Minibinder variants against UPF0122 protein GXZ77_09330

The target is UPF0122 protein GXZ77_09330 from Eubacteriales.

Target sequence: MPNDKLLKTLLYDFYGDLLTDKQRAYYSLRHNEDLSLAEIAEQAGISRQGVHDILTRAENTLIQTEDKTGLIRRFTQLQKDIDAALEIVAKLEEAVADEPAAQLIRELEDILGRMKG

Starting binder sequence: PTNAEQLAAIRADPEKHRKYESDIKSILAKLKAVMESGIDGEEADARFEAIVEEGLVGLPEAFPYFMLRARVALEEAQ

In silico complex, binder last:
Amino acid sequence: MPNDKLLKTLLYDFYGDLLTDKQRAYYSLRHNEDLSLAEIAEQAGISRQGVHDILTRAENTLIQTEDKTGLIRRFTQLQKDIDAALEIVAKLEEAVADEPAAQLIRELEDILGRMKG
Amino acid sequence: PTNAEQLAAIRADPEKHRKYESDIKSILAKLKAVMESGIDGEEADARFEAIVEEGLVGLPEAFPYFMLRARVALEEAQ
């Protein structure tokens, strides 16, 4: 899984159309614009608890959808594995001078690069 | 290249950009329809699995774009 802040941004970018307009606005303020609950409450003219309740509902919708689909988790893990494989390829390129092996390493790097996008 | 430069390169290709947005919106519309149907339990799980399987085929090119967009948004918020 990505770090907490990146994950919350991805959840919103990926699943945000599942939220109501109000939920999207508050979630974006909290997690993309990094406003505190107090700052959001002041802007919206409601209590901090009201803001917390709206954000909790929005976050639960996003998290529960991802729990069922696993799409962000699966693609994040794929990119992580590709990055790890590319690090190994870089080490092999440094260690290998033999031309047939060096060509295979370059081909592997090219395949991994296309998979990473 | 920086994350912002890579994102700009994808956005400069409007056919690719539009396809990535459309691919995500299609999956989300299907998820939303199941959520709004009132279907629950094993039947809902089966429908979600079918939508996920479609996403695993259709979304691999689109996901790096959304990951990149998320990273740029975090960098710009600092």

All structures and outcomes here are computed predictions that have not been tested at the bench.

1. The starting binder is the first parent. L59Y edits its loop residue Leu59, which rests against target Phe75. The predicted interface is likely worse than the parent's, so Leu59 stays. The variant has no reliable placement on the target, which leaves only a guess at the reason: a rigid, hydroxyl-tipped ring may not fit where leucine does.

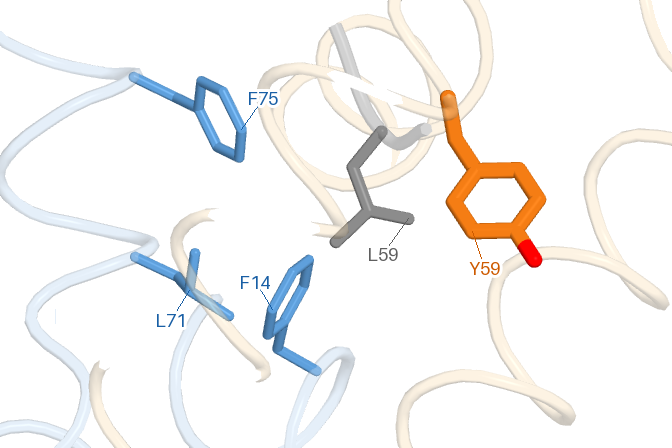
L59Y overlaid on the parent's pose, with the old side chain in gray, the new one in orange and target Phe14, Leu71 and Phe75 in blue. Only one of the repeated predictions is pictured each time, with dashes for its possible hydrogen bonds; a bond that most other predictions lack is treated as absent in the text.

2. F48D replaces Phe48 in binder helix 3, which lies against target Lys68. With F48D in place, the binder is predicted to underperform the parent, and the edit is dropped. Aspartate beside lysine sounds attractive, but no dependable pose emerges. The ring probably covers the lysine's hydrocarbon stem, which a short, charged side chain cannot do.

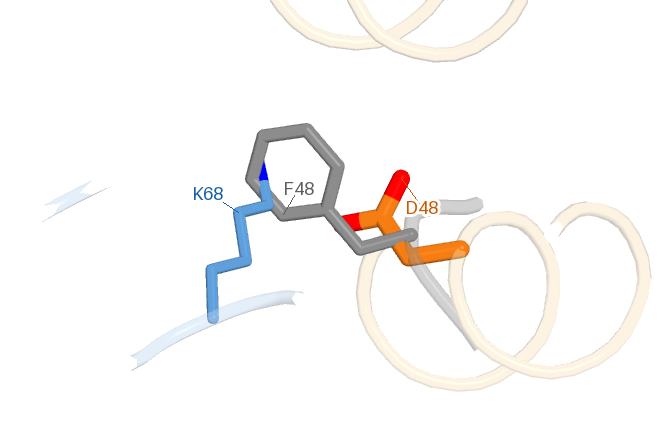
F48D beside target Lys68.

3. L56K changes Leu56 in binder helix 3, which contacts target Arg74 and Phe75. The target is expected to find this variant a far looser partner, so Leu56 is kept. The binding mode becomes uncertain. A plausible cause is that lysine gives up a hydrophobic contact while bringing positive charge close to Arg74.

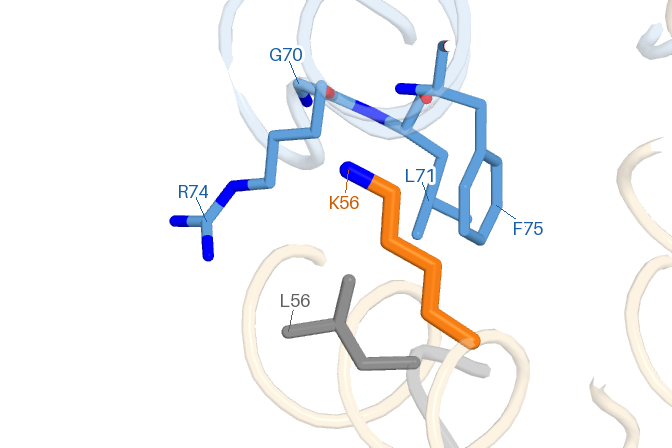
L56K overlaid on the parent's pose, near target Leu71, Arg74 and Phe75.

4. A70L enlarges Ala70 in binder helix 4, which sits against target Thr9 and Leu10. The bottom line is much poorer predicted binding, and alanine stays. No convincing complex is modelled. The helices likely approach so closely here that a methyl group fits but leucine pushes them apart.

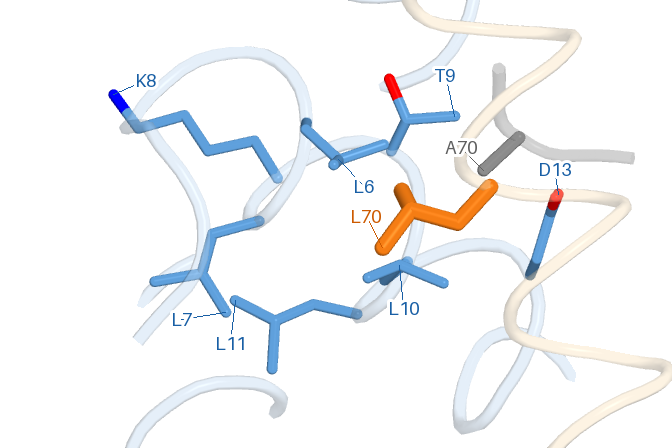
A70L overlaid on the parent's pose, facing the target stretch that includes Leu6, Thr9, Leu10 and Asp13.

5. L59K puts lysine at binder Leu59, the loop contact with target Phe75. Against the parent, this variant loses on predicted affinity and is set aside. Its contacts cannot be read with confidence, but a charged, flexible chain is presumably a poor substitute for leucine on this nonpolar patch.

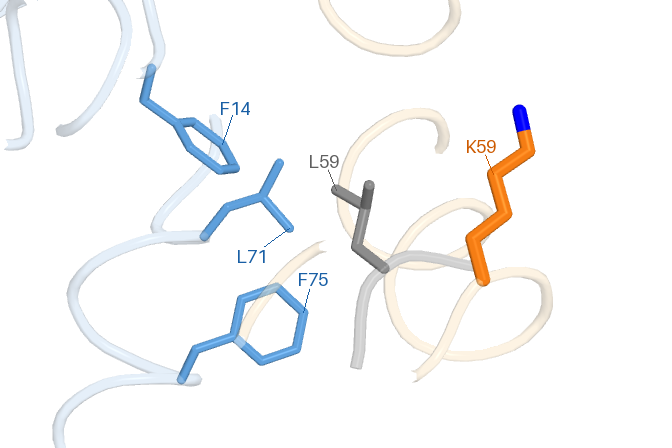
L59K overlaid on the parent's pose, with target Phe14, Leu71 and Phe75.

6. M67I edits Met67 in binder helix 4, which touches target Leu6 and Leu10. The modelled interface is likely worse than the parent's, so Met67 remains. There is no trustworthy pose to inspect. Both residues are hydrophobic, which points to shape: isoleucine branches next to the backbone and lacks methionine's flexible reach.

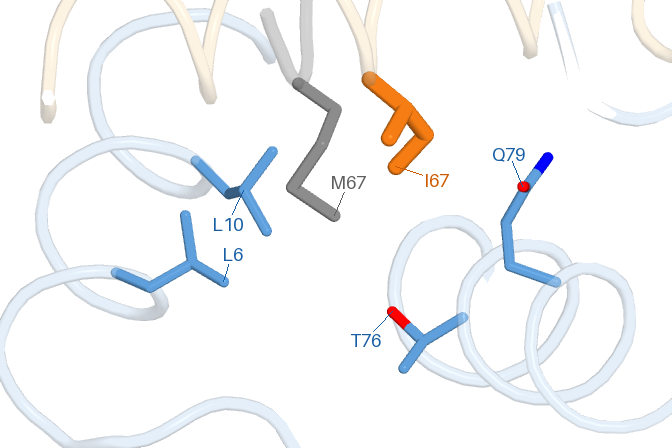
M67I with target Leu6, Leu10, Thr76 and Gln79.

7. L59Q places a neutral amide at binder Leu59, next to target Phe75. With this edit, the binder is predicted to fall short of the parent, and leucine is retained. The pose is again unresolved. Tyrosine, lysine and glutamine all add a polar group, suggesting that this parent prefers a compact, fully nonpolar side chain here.

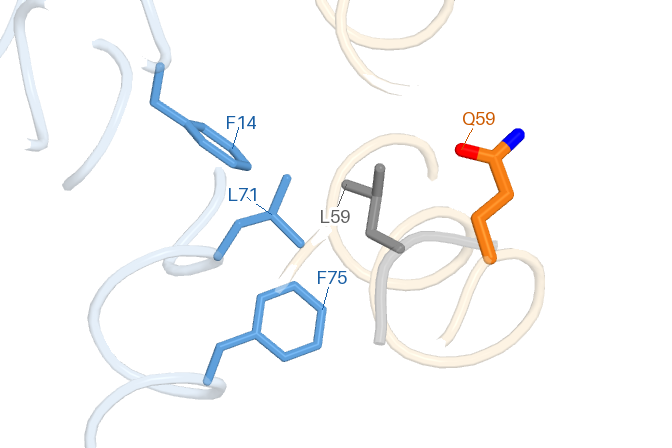
L59Q overlaid on the parent's pose, near target Phe14, Leu71 and Phe75.

8. F63W enlarges Phe63 in binder helix 4, which contacts target Phe14, Ile72, Phe75 and Gln79. The target is predicted to find this variant a tighter partner, and it becomes the parent. The binder shifts, with Trp63 settling on target Leu71. Binder Ala70 trades target Leu10 for Phe14 and Phe75, while binder Arg71 gains target Phe75 and binder Leu56 loses it. The benefit may come from this reseating as much as from the larger ring itself.

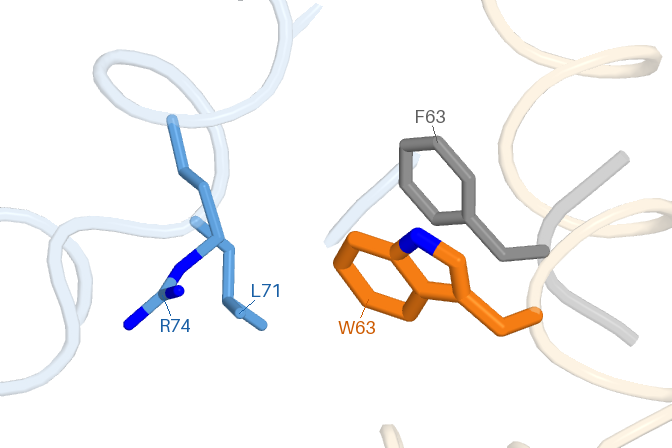
F63W with target Leu71 and Arg74, the earlier binder overlaid on the variant's pose.

9. N3H changes Asn3 in binder helix 1, which touches the target's terminal Gly117. The result is poorer predicted binding, so Asn3 stays. His3 still reaches Gly117, but binder Val52 loses its contact with target Thr69 elsewhere. A small tilt of the binder is possible, though the contacts do not clearly explain the loss.

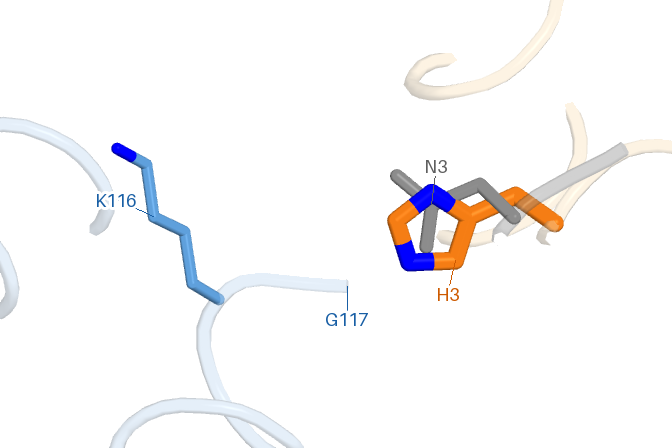
N3H beside target Lys116 and Gly117.

10. R71V shortens Arg71 in binder helix 4, which contacts target Phe75, Gln79, Lys116 and Gly117 and hydrogen-bonds to the Lys116 backbone. This variant loses heavily to the parent on predicted affinity and is dropped. No reliable pose remains. Valine is probably too short to reach the target's C-terminal end, and its side chain cannot donate a hydrogen bond.

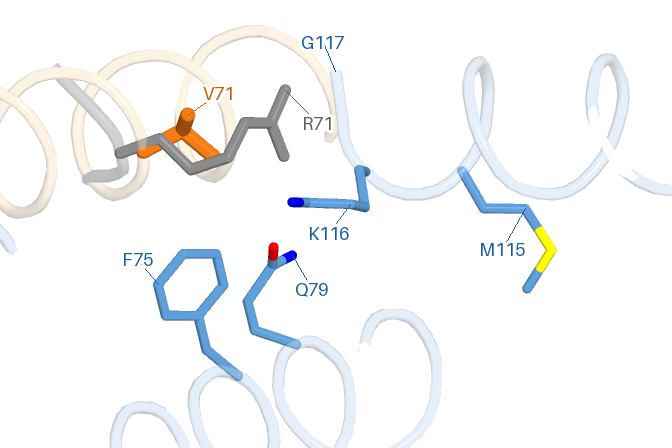
R71V with target Phe75, Gln79, Met115, Lys116 and Gly117.

11. R71K edits the same binder arginine, which spans target Phe75 and the C-terminal residues. The predicted interface is likely on a par with the parent's, and Arg71 is kept. Lys71 still lies on Phe75 and hydrogen-bonds to the backbone of target Met115. Taken with the valine result, this suggests that a long, positively charged donor matters more than arginine's exact contacts.

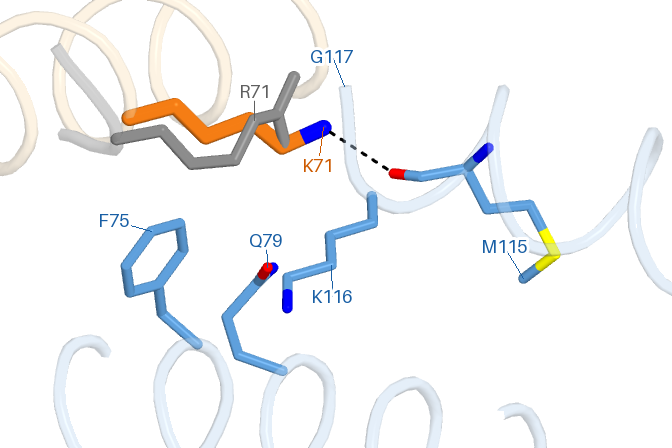
R71K facing target Phe75, Gln79 and Met115 through Gly117.

12. Q78F replaces the binder's last residue, Gln78, which touches target Leu6. With Q78F in place, the binder roughly matches the parent in predicted binding, so the edit is not carried forward. Phe78 contacts target Lys5 as well as Leu6, and binder Leu74 gains target Thr9, while binder Met67 loses target Phe14. Extra contact at a chain end that can fray may be worth little.

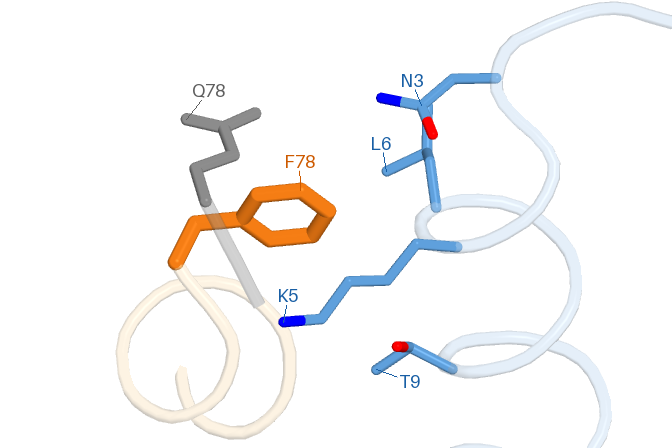
Q78F near target Asn3, Lys5, Leu6 and Thr9.

13. L31I changes the branching of Leu31 in binder helix 2, which rests on target Thr69. The target is expected to hold this variant more tightly, and it becomes the parent, carrying F63W too. Ile31 keeps the Thr69 contact. Binder Met35 gains target Gln64 and binder Trp63 gains target Arg74, although the salt bridge from binder Asp45 to target Lys68 is lost. Better packing may outweigh that charge pair.

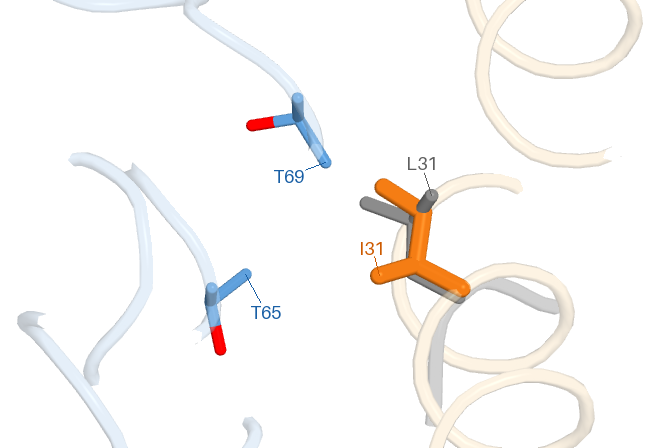
L31I beside target Thr65 and Thr69.

14. G55L adds a side chain at Gly55 in binder helix 3, which has no consistent contact with the target. The upshot is improved predicted binding, and G55L joins the parent. Leu55 meets target Leu71, and binder Trp63 gains target Phe14 as binder Met67 loses it. Binder Glu21 and Lys25 move away from target Asp17, removing a like-charge pairing in Glu21's case. Leucine likely fills a hydrophobic gap, and it may also steady the helix better than glycine.

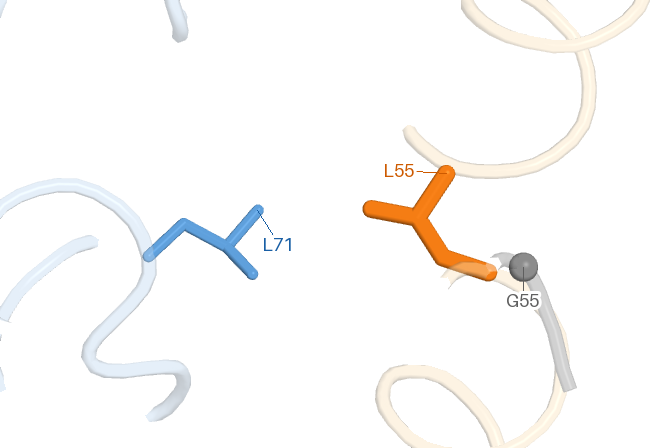
G55L next to target Leu71.

15. A70L is applied to the current parent, where binder Ala70 touches target Phe14 and Phe75 and makes a backbone hydrogen bond to target Asp13. The variant loses on predicted affinity, so Ala70 stays. Leu70 contacts target Leu10, Phe14 and Phe75. Binder Gln6 gains a hydrogen bond to the backbone of target Gly117, and binder Trp63 and Arg71 pick up target Phe75 and Lys116, respectively. These additions do not explain the decline, but crowding would fit leucine's cost in both poses.

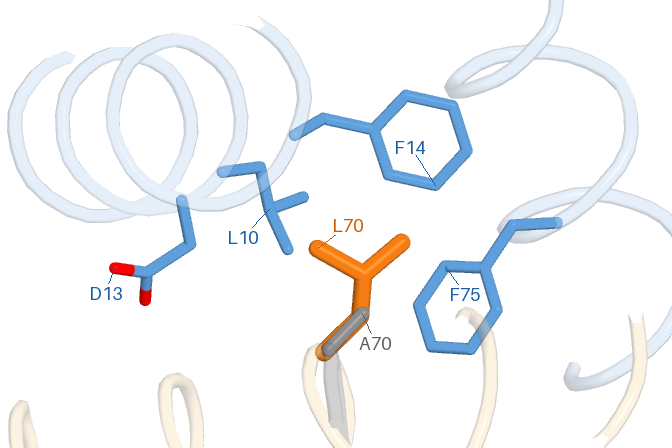
A70L among target Leu10, Asp13, Phe14 and Phe75.

16. F66Y adds a hydroxyl to Phe66 in binder helix 4, which leans on target Phe14. The modelled interface is likely about equal to the parent's, and Phe66 is retained. Tyr66 keeps the ring contact and hydrogen-bonds to the Phe14 backbone. That bond may only repay the cost of taking the hydroxyl out of water.

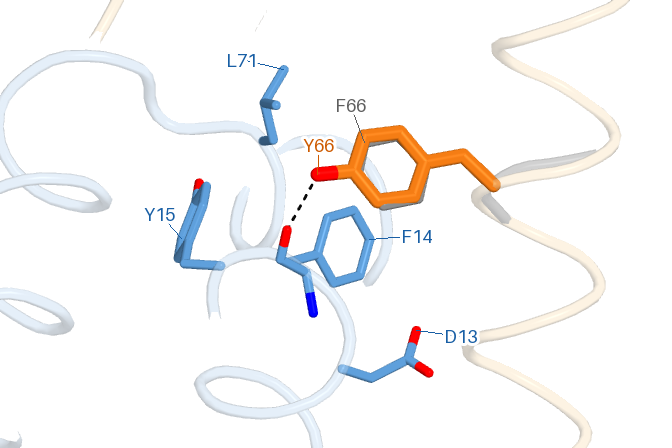
F66Y with target Asp13, Phe14, Tyr15 and Leu71.

17. A77S edits Ala77 at the end of binder helix 4, against target Thr9. With serine in place, the binder is predicted to perform much like the parent, which stays unchanged. Ser77 keeps the contact, binder Leu74 also reaches Thr9, and binder Arg71 gains target Lys116. This edge position seems to accept either small side chain.

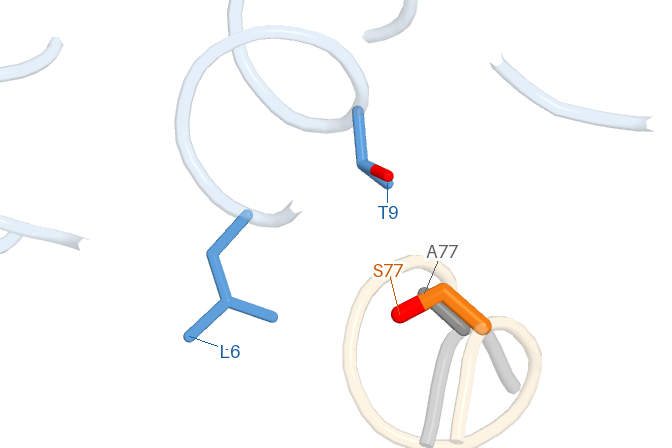
A77S near target Leu6 and Thr9.

18. M67Q replaces binder Met67, which now lies against target Phe75 and Leu78. The target is expected to bind this variant about as well as the parent, so Met67 is kept. Gln67 touches only Phe75, binder Arg71 gains a hydrogen bond to the backbone of target Met115, and binder Trp63 loses target Arg74. Glutamine may preserve the flexible reach that isoleucine lacks, though M67I was modelled from a different pose.

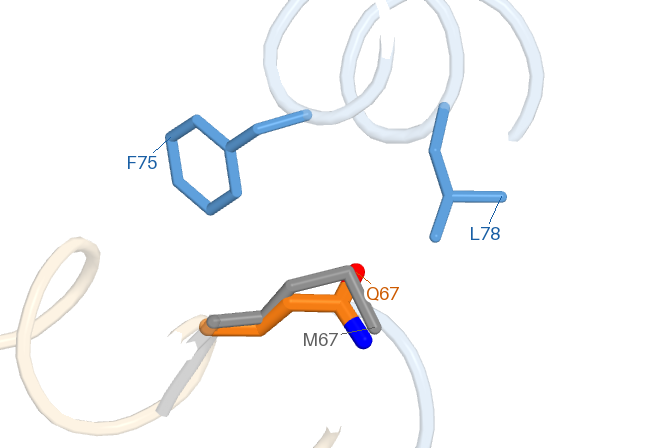
M67Q beside target Phe75 and Leu78.

The best design overall combines L31I, G55L and F63W. Its predicted binding is far better than the starting binder's, and its interface is modelled with confidence.

Final binder sequence: PTNAEQLAAIRADPEKHRKYESDIKSILAKIKAVMESGIDGEEADARFEAIVEELLVGLPEAWPYFMLRARVALEEAQ

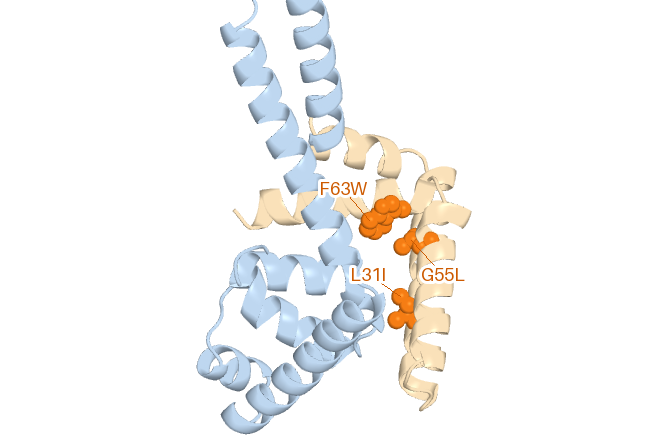
The whole final complex, with the target in pale blue, the binder in pale orange and the side chains changed by L31I, G55L and F63W as orange spheres.

For this target, the predictions favor well-fitted hydrophobic cover over its Phe14, Thr69, Leu71 and Phe75. On the binder, that means tryptophan at 63 and leucine at 55 sharing target Leu71, isoleucine at 31 against target Thr69, and a small alanine at 70 against the two target phenylalanines. Binder position 71 is best long and positively charged, whether arginine or lysine, and position 66 accepts phenylalanine or tyrosine. Results from the starting pose also favor keeping binder Phe48, Leu56 and Leu59, although Leu59 is not a direct contact in the final complex.

The predictions argue against charge at binder positions 48 and 56, polar groups at 59, leucine's bulk at 70, histidine at 3, and beta-branched residues at 71 or, in the starting pose, 67. A hydroxyl at 66 or 77, glutamine at 67 or a ring at 78 leaves predicted binding about where it was, so additional contacts alone are no reason to keep an edit.